Mutating a helical minibinder against an HscB co-chaperone homolog

The surface this binder covered was a helical patch on the co-chaperone protein HscB homolog from Betaproteobacteria, where exposed methionine, leucine and phenylalanine side chains lay among glutamates, an arginine and a lysine. The binder, 80 residues long, laid two helices across it. All structures and binding outcomes here came from computation, and none was measured.

Target sequence: MSLNFFTLLQLPETFTIDLKKLDQHYQSIQKEIHPDRFASLADEEKIASIKKTAEVNDAYQTLKSPIRRAEYLLYLYDMNIHDEKNMAVPQDFLMQQMEWREELETHKQNKEALEKLASDIQKNKNEIMSQLPGFFEKKSNLHDAIKVTRELNFIEKIEQHINDALIEII

Starting binder: MISEEEEEEEELMKIMLELFREVKRLYKKLEELEEKLEELKESGDDDDEEAVKILEKQIEVVEKEMSALFQEWLELEMNQ

Predicted complex (target, then binder):
């Protein structure tokens, strides 16, 4: 049995996981290992507890997000989406990203327009994300999983830019 | 007041918007060239062989320019 984020949180190593079990296992493990329970112990044991708590938090945040979970699974399969050879994206996808960036700049002072743009992007993101489970069901489709996961990372970047613009509007 | 970081982000956005404006210009030019090429091929006139080669070369040049701009935009987006 390999030690990884799935085994740490007591979940099967699959893309589709039970999110309620994820939350329950995370909370239970954190109660057992949190450094507050070791306050009277030697410094070495407190440091180890702090590192373990951080690792469990990292595992939880990774597996909770479908995109981070997909990246992590691909990493476990030695398929890194950030490799230079995997950087090609379809031109029509890039045109869409460019158009969304232009819409953001045009509307950066218009809260209602930005919220509509964010909603349109979220709908597109959800459609793309819906493909992920299928690509992990067959190992032969993992190259498609890489492409889709990389596209989702681009979409997350524009989502962050929009959120930043919305925060600047009071 | 604009911080130094905000000024850098605004300059980056200007560059990315200029890249997209140029991509849109090239895309329109590419459509015009492809339409002209299609018209020449539909005529079926063998005497137009040199004109077809010229248009095909122009299309190739535009496609190379667009690909370079896509790559430049992508690099700016990924390094943020």
């Amino acid at each position: 049995m390999s030690l990884n984020f799935f085994t740490l949180l007591q979940l099967p190593e699959t893309f589709t996981i039970d999110l309620k079990k994820l939350d329950q296992h995370y909370q239970s493990i954190q109660k057992e290992i949190h450094p507050d329970r070791f306050a009277s112990l030697a410094d070495e044991e407190k440091i180890a507890s702090i590192k373990k708590t951080a690792e469990v938090n990292d595992a939880y945040q990774t597996l909770k997000s479908p995109i981070r979970r997909a990246e992590y699974l691909l990493y476990l399969y030695d398929m890194n989406i950030h490799d230079e050879k995997n950087m090609a994206v379809p031109q029509d996808f890039l045109m869409q990203q460019m158009e969304w960036r232009e819409e953001l700049e045009t509307h950066k002072q218009n809260k209602e327009a930005l919220e509509k743009l964010a909603s349109d992007i979220q709908k597109n993101k959800n459609e793309i994300m819906s493909q992920l489970p299928g690509f992990f069901e067959k190992k032969s489709n993992l190259h498609d999983a890489i492409k889709v996961t990389r596209e989702l990372n681009f979409i997350e970047k524009i989502e962050q830019h929009i959120n930043d613009a919305l925060i600047e509007i009071i | 007041m604009i911080s130094e970081e905000e000024e850098e982000e605004e300059e980056l956005m200007k560059i990315m918007l200029e890249l997209f404006r140029e991509v849109k210009r090239l895309y329109k030019k590419l459509e015009e060239l492809e339409e002209k090429l299609e018209e020449l091929k539909e005529s079926g006139d063998d005497d137009d062989e040199e004109a077809v080669k010229i248009l095909e070369k122009q299309i190739e040049v535009v496609e190379k320019e667009m690909s370079a701009l896509f790559q430049e935009w992508l690099e700016l987006e990924m390094n943020q």

Every residue numbered above 80 below belongs to the target, and the rest to the binder. Each mutant was built on and compared with the parent sequence, meaning the best design up to that point.

The first mutant was M13I+L30R, both in helix 1. M13 had rested against the target's R101 and E105, while L30 had no lasting contact. The model said the pair strengthened the interface, and it became the parent sequence. I13 touched only E105, and R30 grazed Q91. Elsewhere, Q80 gained a hydrogen bond to R101, and E6 no longer sat near the like-charged E168. Those indirect changes may have helped, but neither mutation could be credited alone.

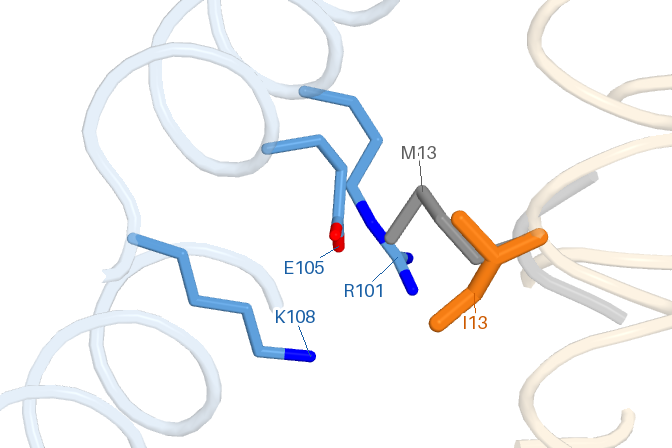
M13I near target R101, E105 and K108, with the old side chain gray, the new one orange and target residues blue. Throughout, dashed lines are the polar contacts of just the one model drawn; only those that persist from model to model count as bonds in the text.

E63S+S67A changed helix 2, where E63 had made no steady contact and S67 had just brushed Q91. Predicted affinity seemed to stay where it was. S63 remained out of contact and A67 brushed Q91, so these side chains probably contributed little.

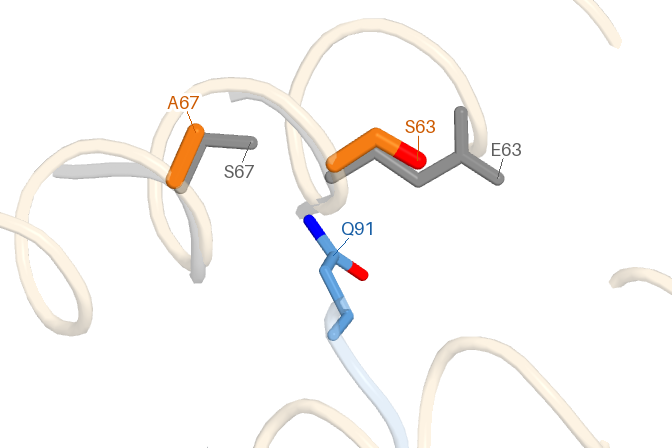
S67A and E63S, shown with target Q91.

R30G+E77R replaced the arginine grazing Q91 and a helix 2 glutamate that formed a salt bridge with R101 and leaned on K157. The variant was expected to bind far more weakly than the parent sequence. No reliable bound arrangement emerged, so there were no new contacts to read. An arginine between R101 and K157 would plausibly be repelled, and glycine can destabilize a helix, so either could have contributed.

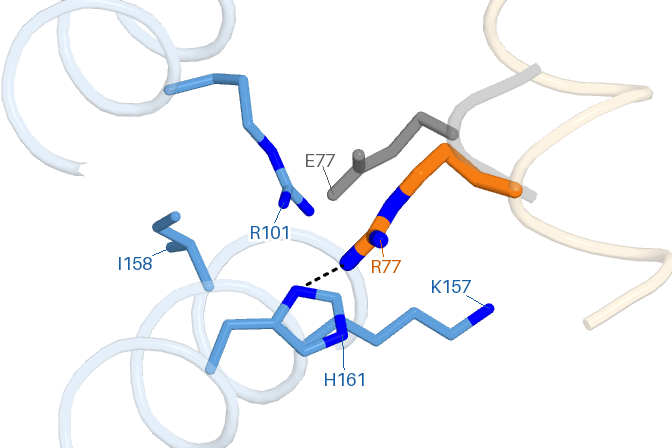
E77R with target R101, K157, I158 and H161.

Next came L12I+F70L. L12 had no stable contact, whereas F70 lay against Q91, L94, M95 and M98. Binding held about steady, per the model. I12 stayed off the target, L70 kept all of those neighbors except M95, and Q80 lost its hydrogen bond to R101. A smaller hydrophobic side chain apparently covered this patch well enough.

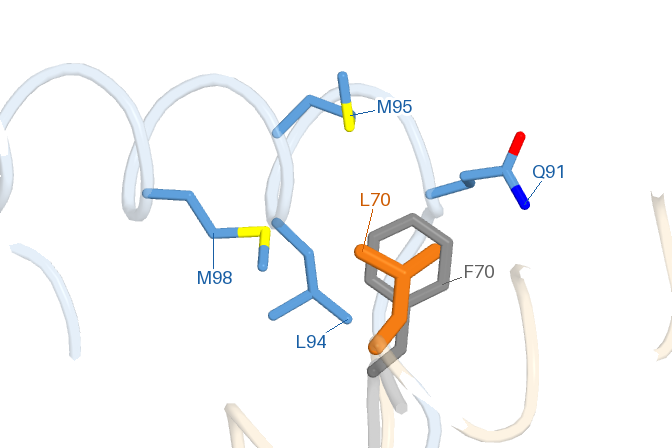
F70L against target Q91, L94, M95 and M98.

In I13K+E77Y, the outgoing isoleucine had touched E105, and the glutamate had paired with R101 and contacted K157. Computed affinity came out behind the parent sequence. K13 formed a salt bridge with E105 but also approached the positive K108. Y77 lay on F154 and K157 and hydrogen-bonded to the backbone of I158, with no link to R101. Repulsion at 13 or an awkward fit at 77 may have outweighed the new bonds.

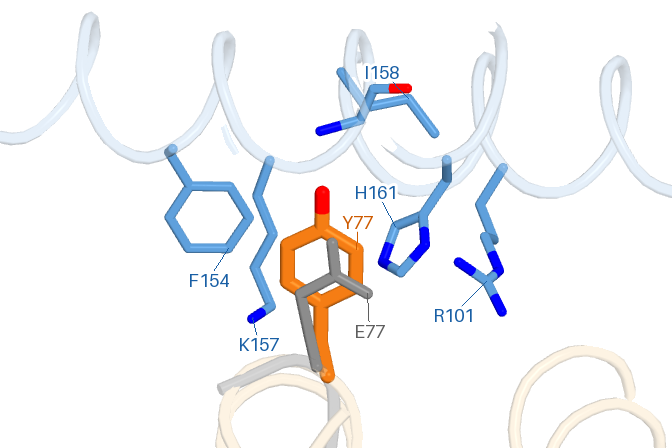
E77Y among target R101, F154, K157, I158 and H161.

L74N altered a helix 2 leucine that sat against F154. The model said it weakened the interface. N74 still reached F154 and M78 picked up K157, while Q80 lost its hydrogen bond to R101. Asparagine is about as large as leucine but polar, which suggested that the ring of F154 was better served by a nonpolar neighbor.

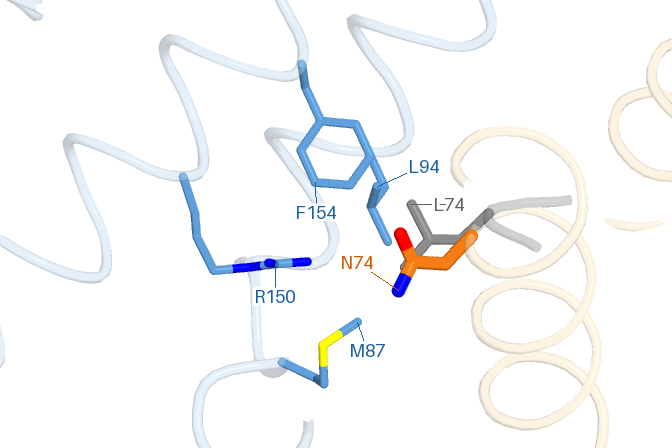
L74N with target M87, L94, R150 and F154.

I13R+L74W put larger side chains in place of the isoleucine on E105 and the leucine on F154. It appeared to leave predicted affinity far lower. The binder shifted, with R13 making no steady contact and W74 lying against R150 and F154. W73 gained F154 and M78 gained K157, but L17 came off E102 and E105, and F20 came off M95. Tryptophan's bulk may have displaced the binder at the expense of helix 1, although R13 could share the blame.

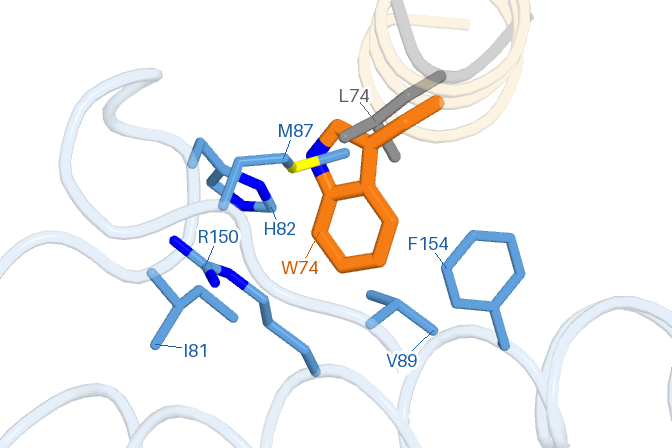
L74W, with the old binder laid onto the new pose, near target I81, H82, M87, V89, R150 and F154.

Q80I changed the last residue, just beyond helix 2, where glutamine had hydrogen-bonded to R101. This variant was predicted to bind more strongly and became the parent sequence. I80 settled against H161 and made a backbone hydrogen bond to K157. E77 also gained contact with F154, plus a salt bridge and a backbone hydrogen bond to K157. A nonpolar side chain on the histidine ring probably helped seat the whole end of the helix.

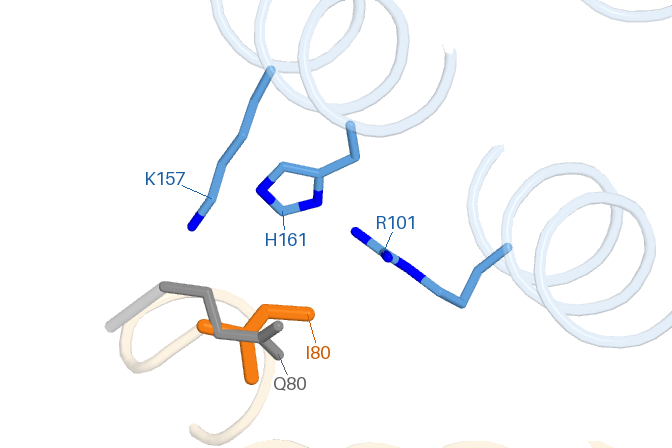
Q80I with target R101, K157 and H161.

F70E+L74E put acids where phenylalanine had covered Q91, L94, M95 and M98 and leucine had met F154. Binding dropped, per the model. E70 hydrogen-bonded to Q91 but lost M95, while E74 touched L94 and F154 and formed a salt bridge with R150. M78 gained a backbone hydrogen bond to K157, but V23 left M98, and E77 lost its packing and salt bridge with K157. The new polar bonds likely failed to repay the cost of stripping water from charges on a greasy surface.

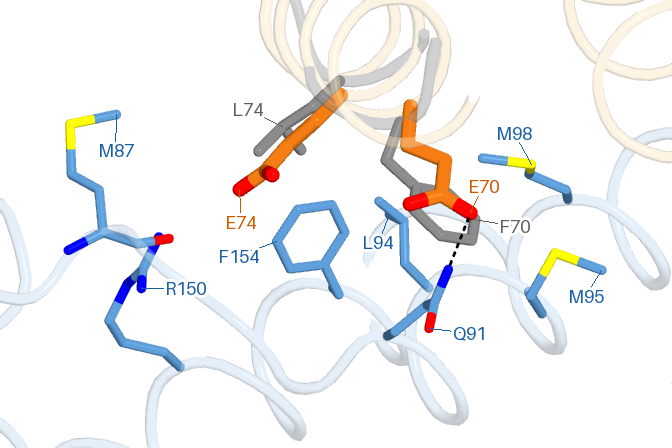
F70E and L74E with target M87, Q91, L94, M95, M98, R150 and F154.

E9R reversed a helix 1 charge that had no regular partner on the target. Modelled affinity came out roughly even. R9 sat near the like-charged R101, and I80 lost its backbone hydrogen bond to K157. Both looked unfavorable, so the contacts did not explain the tie.

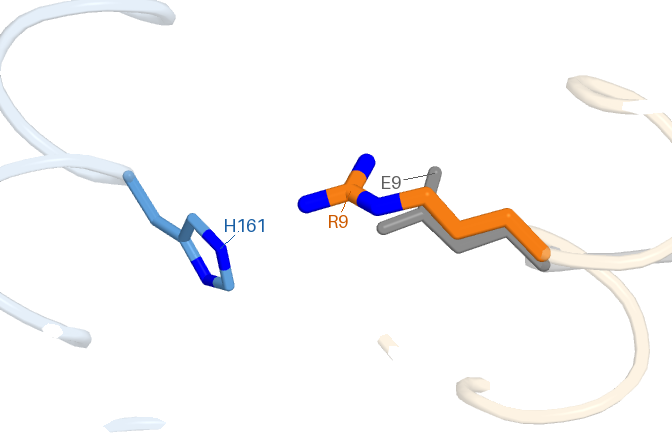
E9R, shown with target H161.

F20Y+R30E involved a helix 1 ring lying across M95, M98, E99 and E102, and the arginine at the edge of Q91. The model said the interface remained about as strong. Y20 kept the same neighbors, and E30 had no steady contact. Since even a charge reversal was tolerated, R30 was probably not holding much.

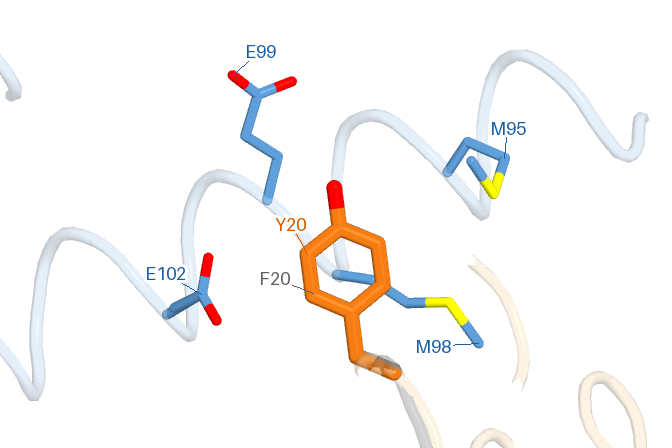
F20Y against target M95, M98, E99 and E102.

E77M+I80G removed the glutamate that contacted F154 and bonded to K157, along with the isoleucine that rested on H161 and bonded to K157 through its backbone. Predicted affinity looked far lower. M77 merely leaned on K157 and G80 hardly reached it, though M78 gained F154. Losing the polar bonds to K157 together with the cover on H161 presumably loosened this end of the binder.

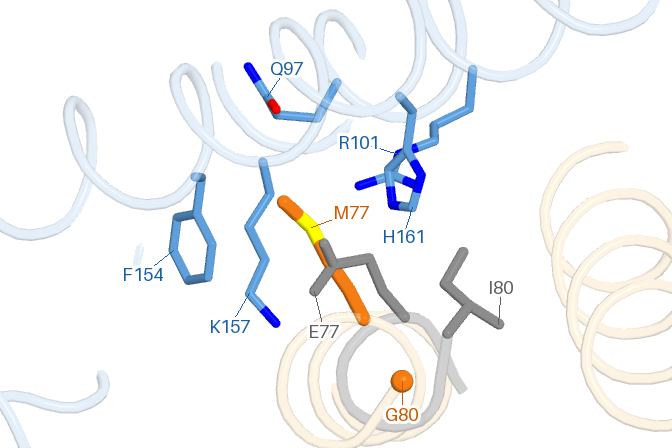
E77M and I80G with target Q97, R101, F154, K157 and H161.

E63S was then tried alone, at a position with no persistent target contact. The variant was expected to bind on par with the parent sequence. Serine found no partner either, consistent with a site outside the interface.

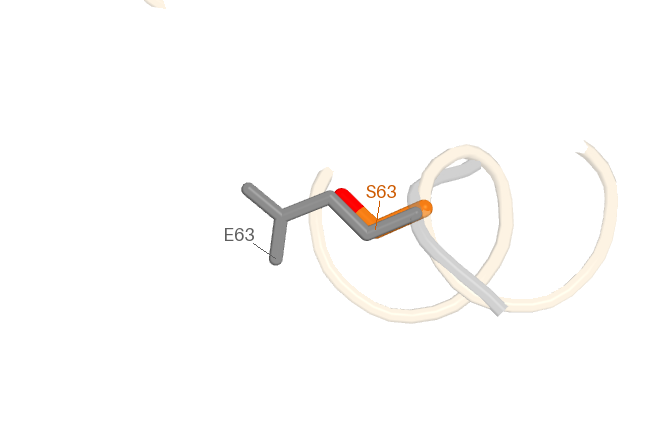
Close-up of E63S, with no target residue near enough to be drawn.

F20Y on its own added a hydroxyl to the ring covering M95, M98, E99 and E102. Computed binding held steady. Y20 retained those contacts and hydrogen-bonded to E99. Such a bond may only replace ones both groups would otherwise make with water, leaving little net gain.

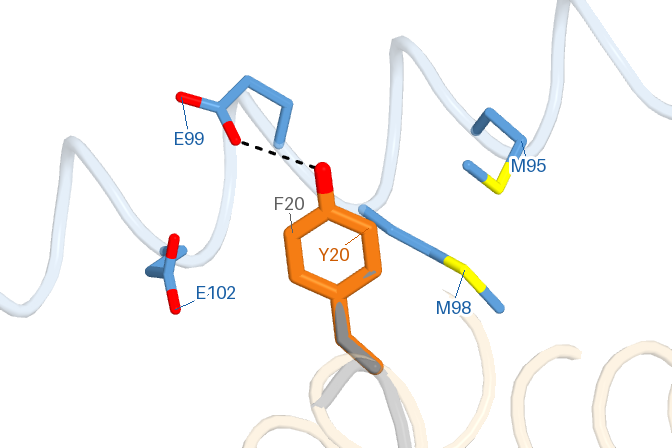
F20Y alone, with target M95, M98, E99 and E102.

F20Y+V23I combined that mutation with one at a helix 1 valine that touched M95 and M98. Predicted affinity again came out about level. Y20 bonded to E99, and both new residues kept M98 but lost M95. As with L70, giving up some contact with M95 seemed affordable.

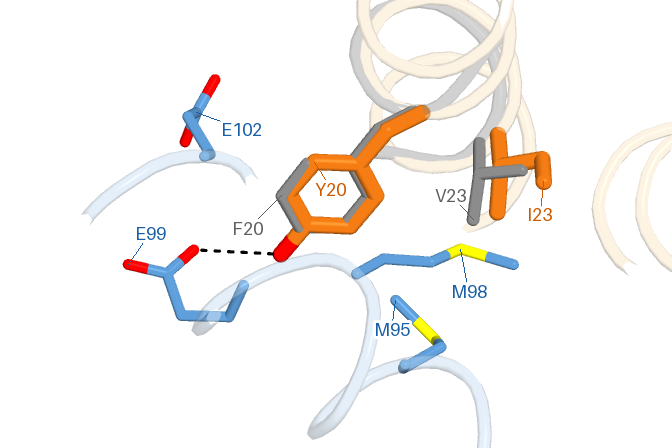
F20Y and V23I with target M95, M98, E99 and E102.

I80A shortened the terminal residue that sat on H161 and made a backbone hydrogen bond to K157. The model said it weakened the interface. A80 only skimmed R101, K157 and H161, and E77 lost both its F154 contact and its salt bridge with K157. This single mutation supported the idea that isoleucine's larger nonpolar surface held the tail in place.

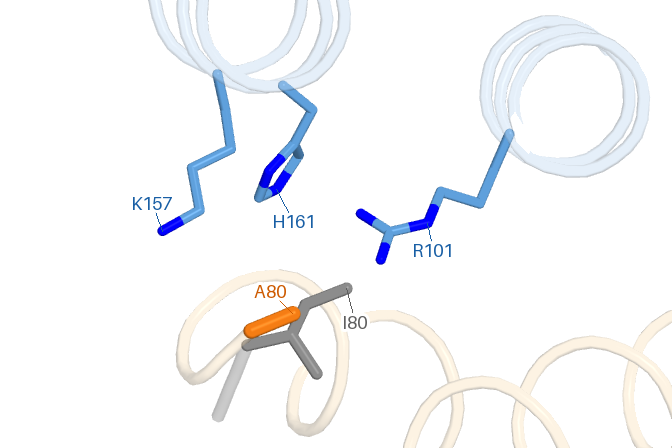
I80A with target R101, K157 and H161.

L74I+E77N replaced the leucine on F154 and the glutamate that contacted F154 and held K157 by packing, a salt bridge and a backbone hydrogen bond. It seemed to leave predicted affinity higher, and it became the parent sequence. I74 reached L94 as well as F154, while N77 kept only the backbone bond to K157. The salt bridge was evidently dispensable in this setting. Better nonpolar packing at 74 may explain the gain, but the two mutations were never separated.

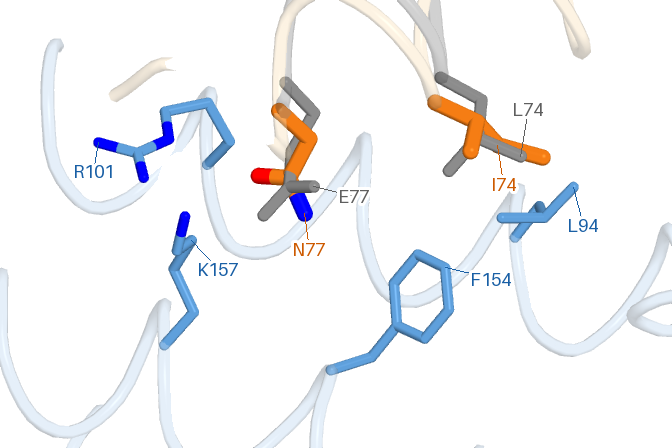
E77N and L74I with target L94, R101, F154 and K157.

That mutant was the best design overall, carrying M13I+L30R+L74I+E77N+Q80I. It was predicted to bind far better than the starting design, with a confidently modelled interface.

Final binder: MISEEEEEEEELIKIMLELFREVKRLYKKREELEEKLEELKESGDDDDEEAVKILEKQIEVVEKEMSALFQEWIELNMNI

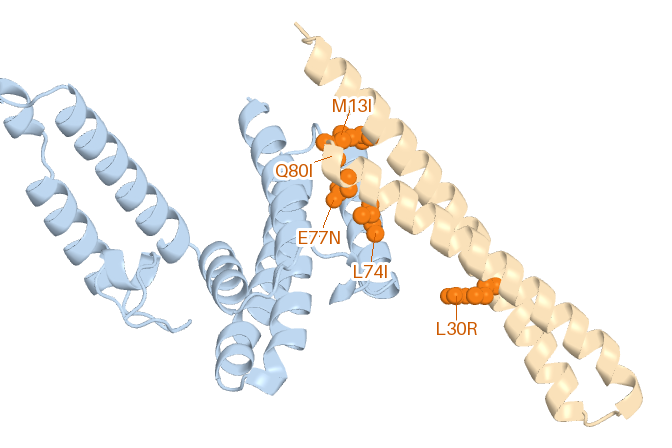
The whole final complex, with the target pale blue, the binder pale orange and side chains that differ from the start as orange spheres.

The predictions favored nonpolar cover over the target's L94, M95 and M98, with an aromatic residue at binder position 20, valine or isoleucine at 23, and phenylalanine or leucine at 70. W73 on Q97 and M98, L17 on R101, E102 and E105, and the K24 salt bridge with E102 also formed part of the interface, though none was mutated. I13 sat against E105, while positions 9, 12, 30, 63 and 67 looked peripheral.

Toward the binder's tail, the predictions favored a medium-sized aliphatic residue at 74 for L94 and F154, and isoleucine at 80 for H161. Glutamate or asparagine served at 77, and in the final design the backbone of 77, 78 and 80 engaged K157. They disfavored asparagine at 74 and alanine at 80. With less certainty, because these came in pairs, they also disfavored acids at 70 and 74, tryptophan at 74, glycine at 80, positive charges at 13, and arginine, tyrosine or methionine at 77. An added salt bridge or hydrogen bond did not by itself guarantee better predicted binding.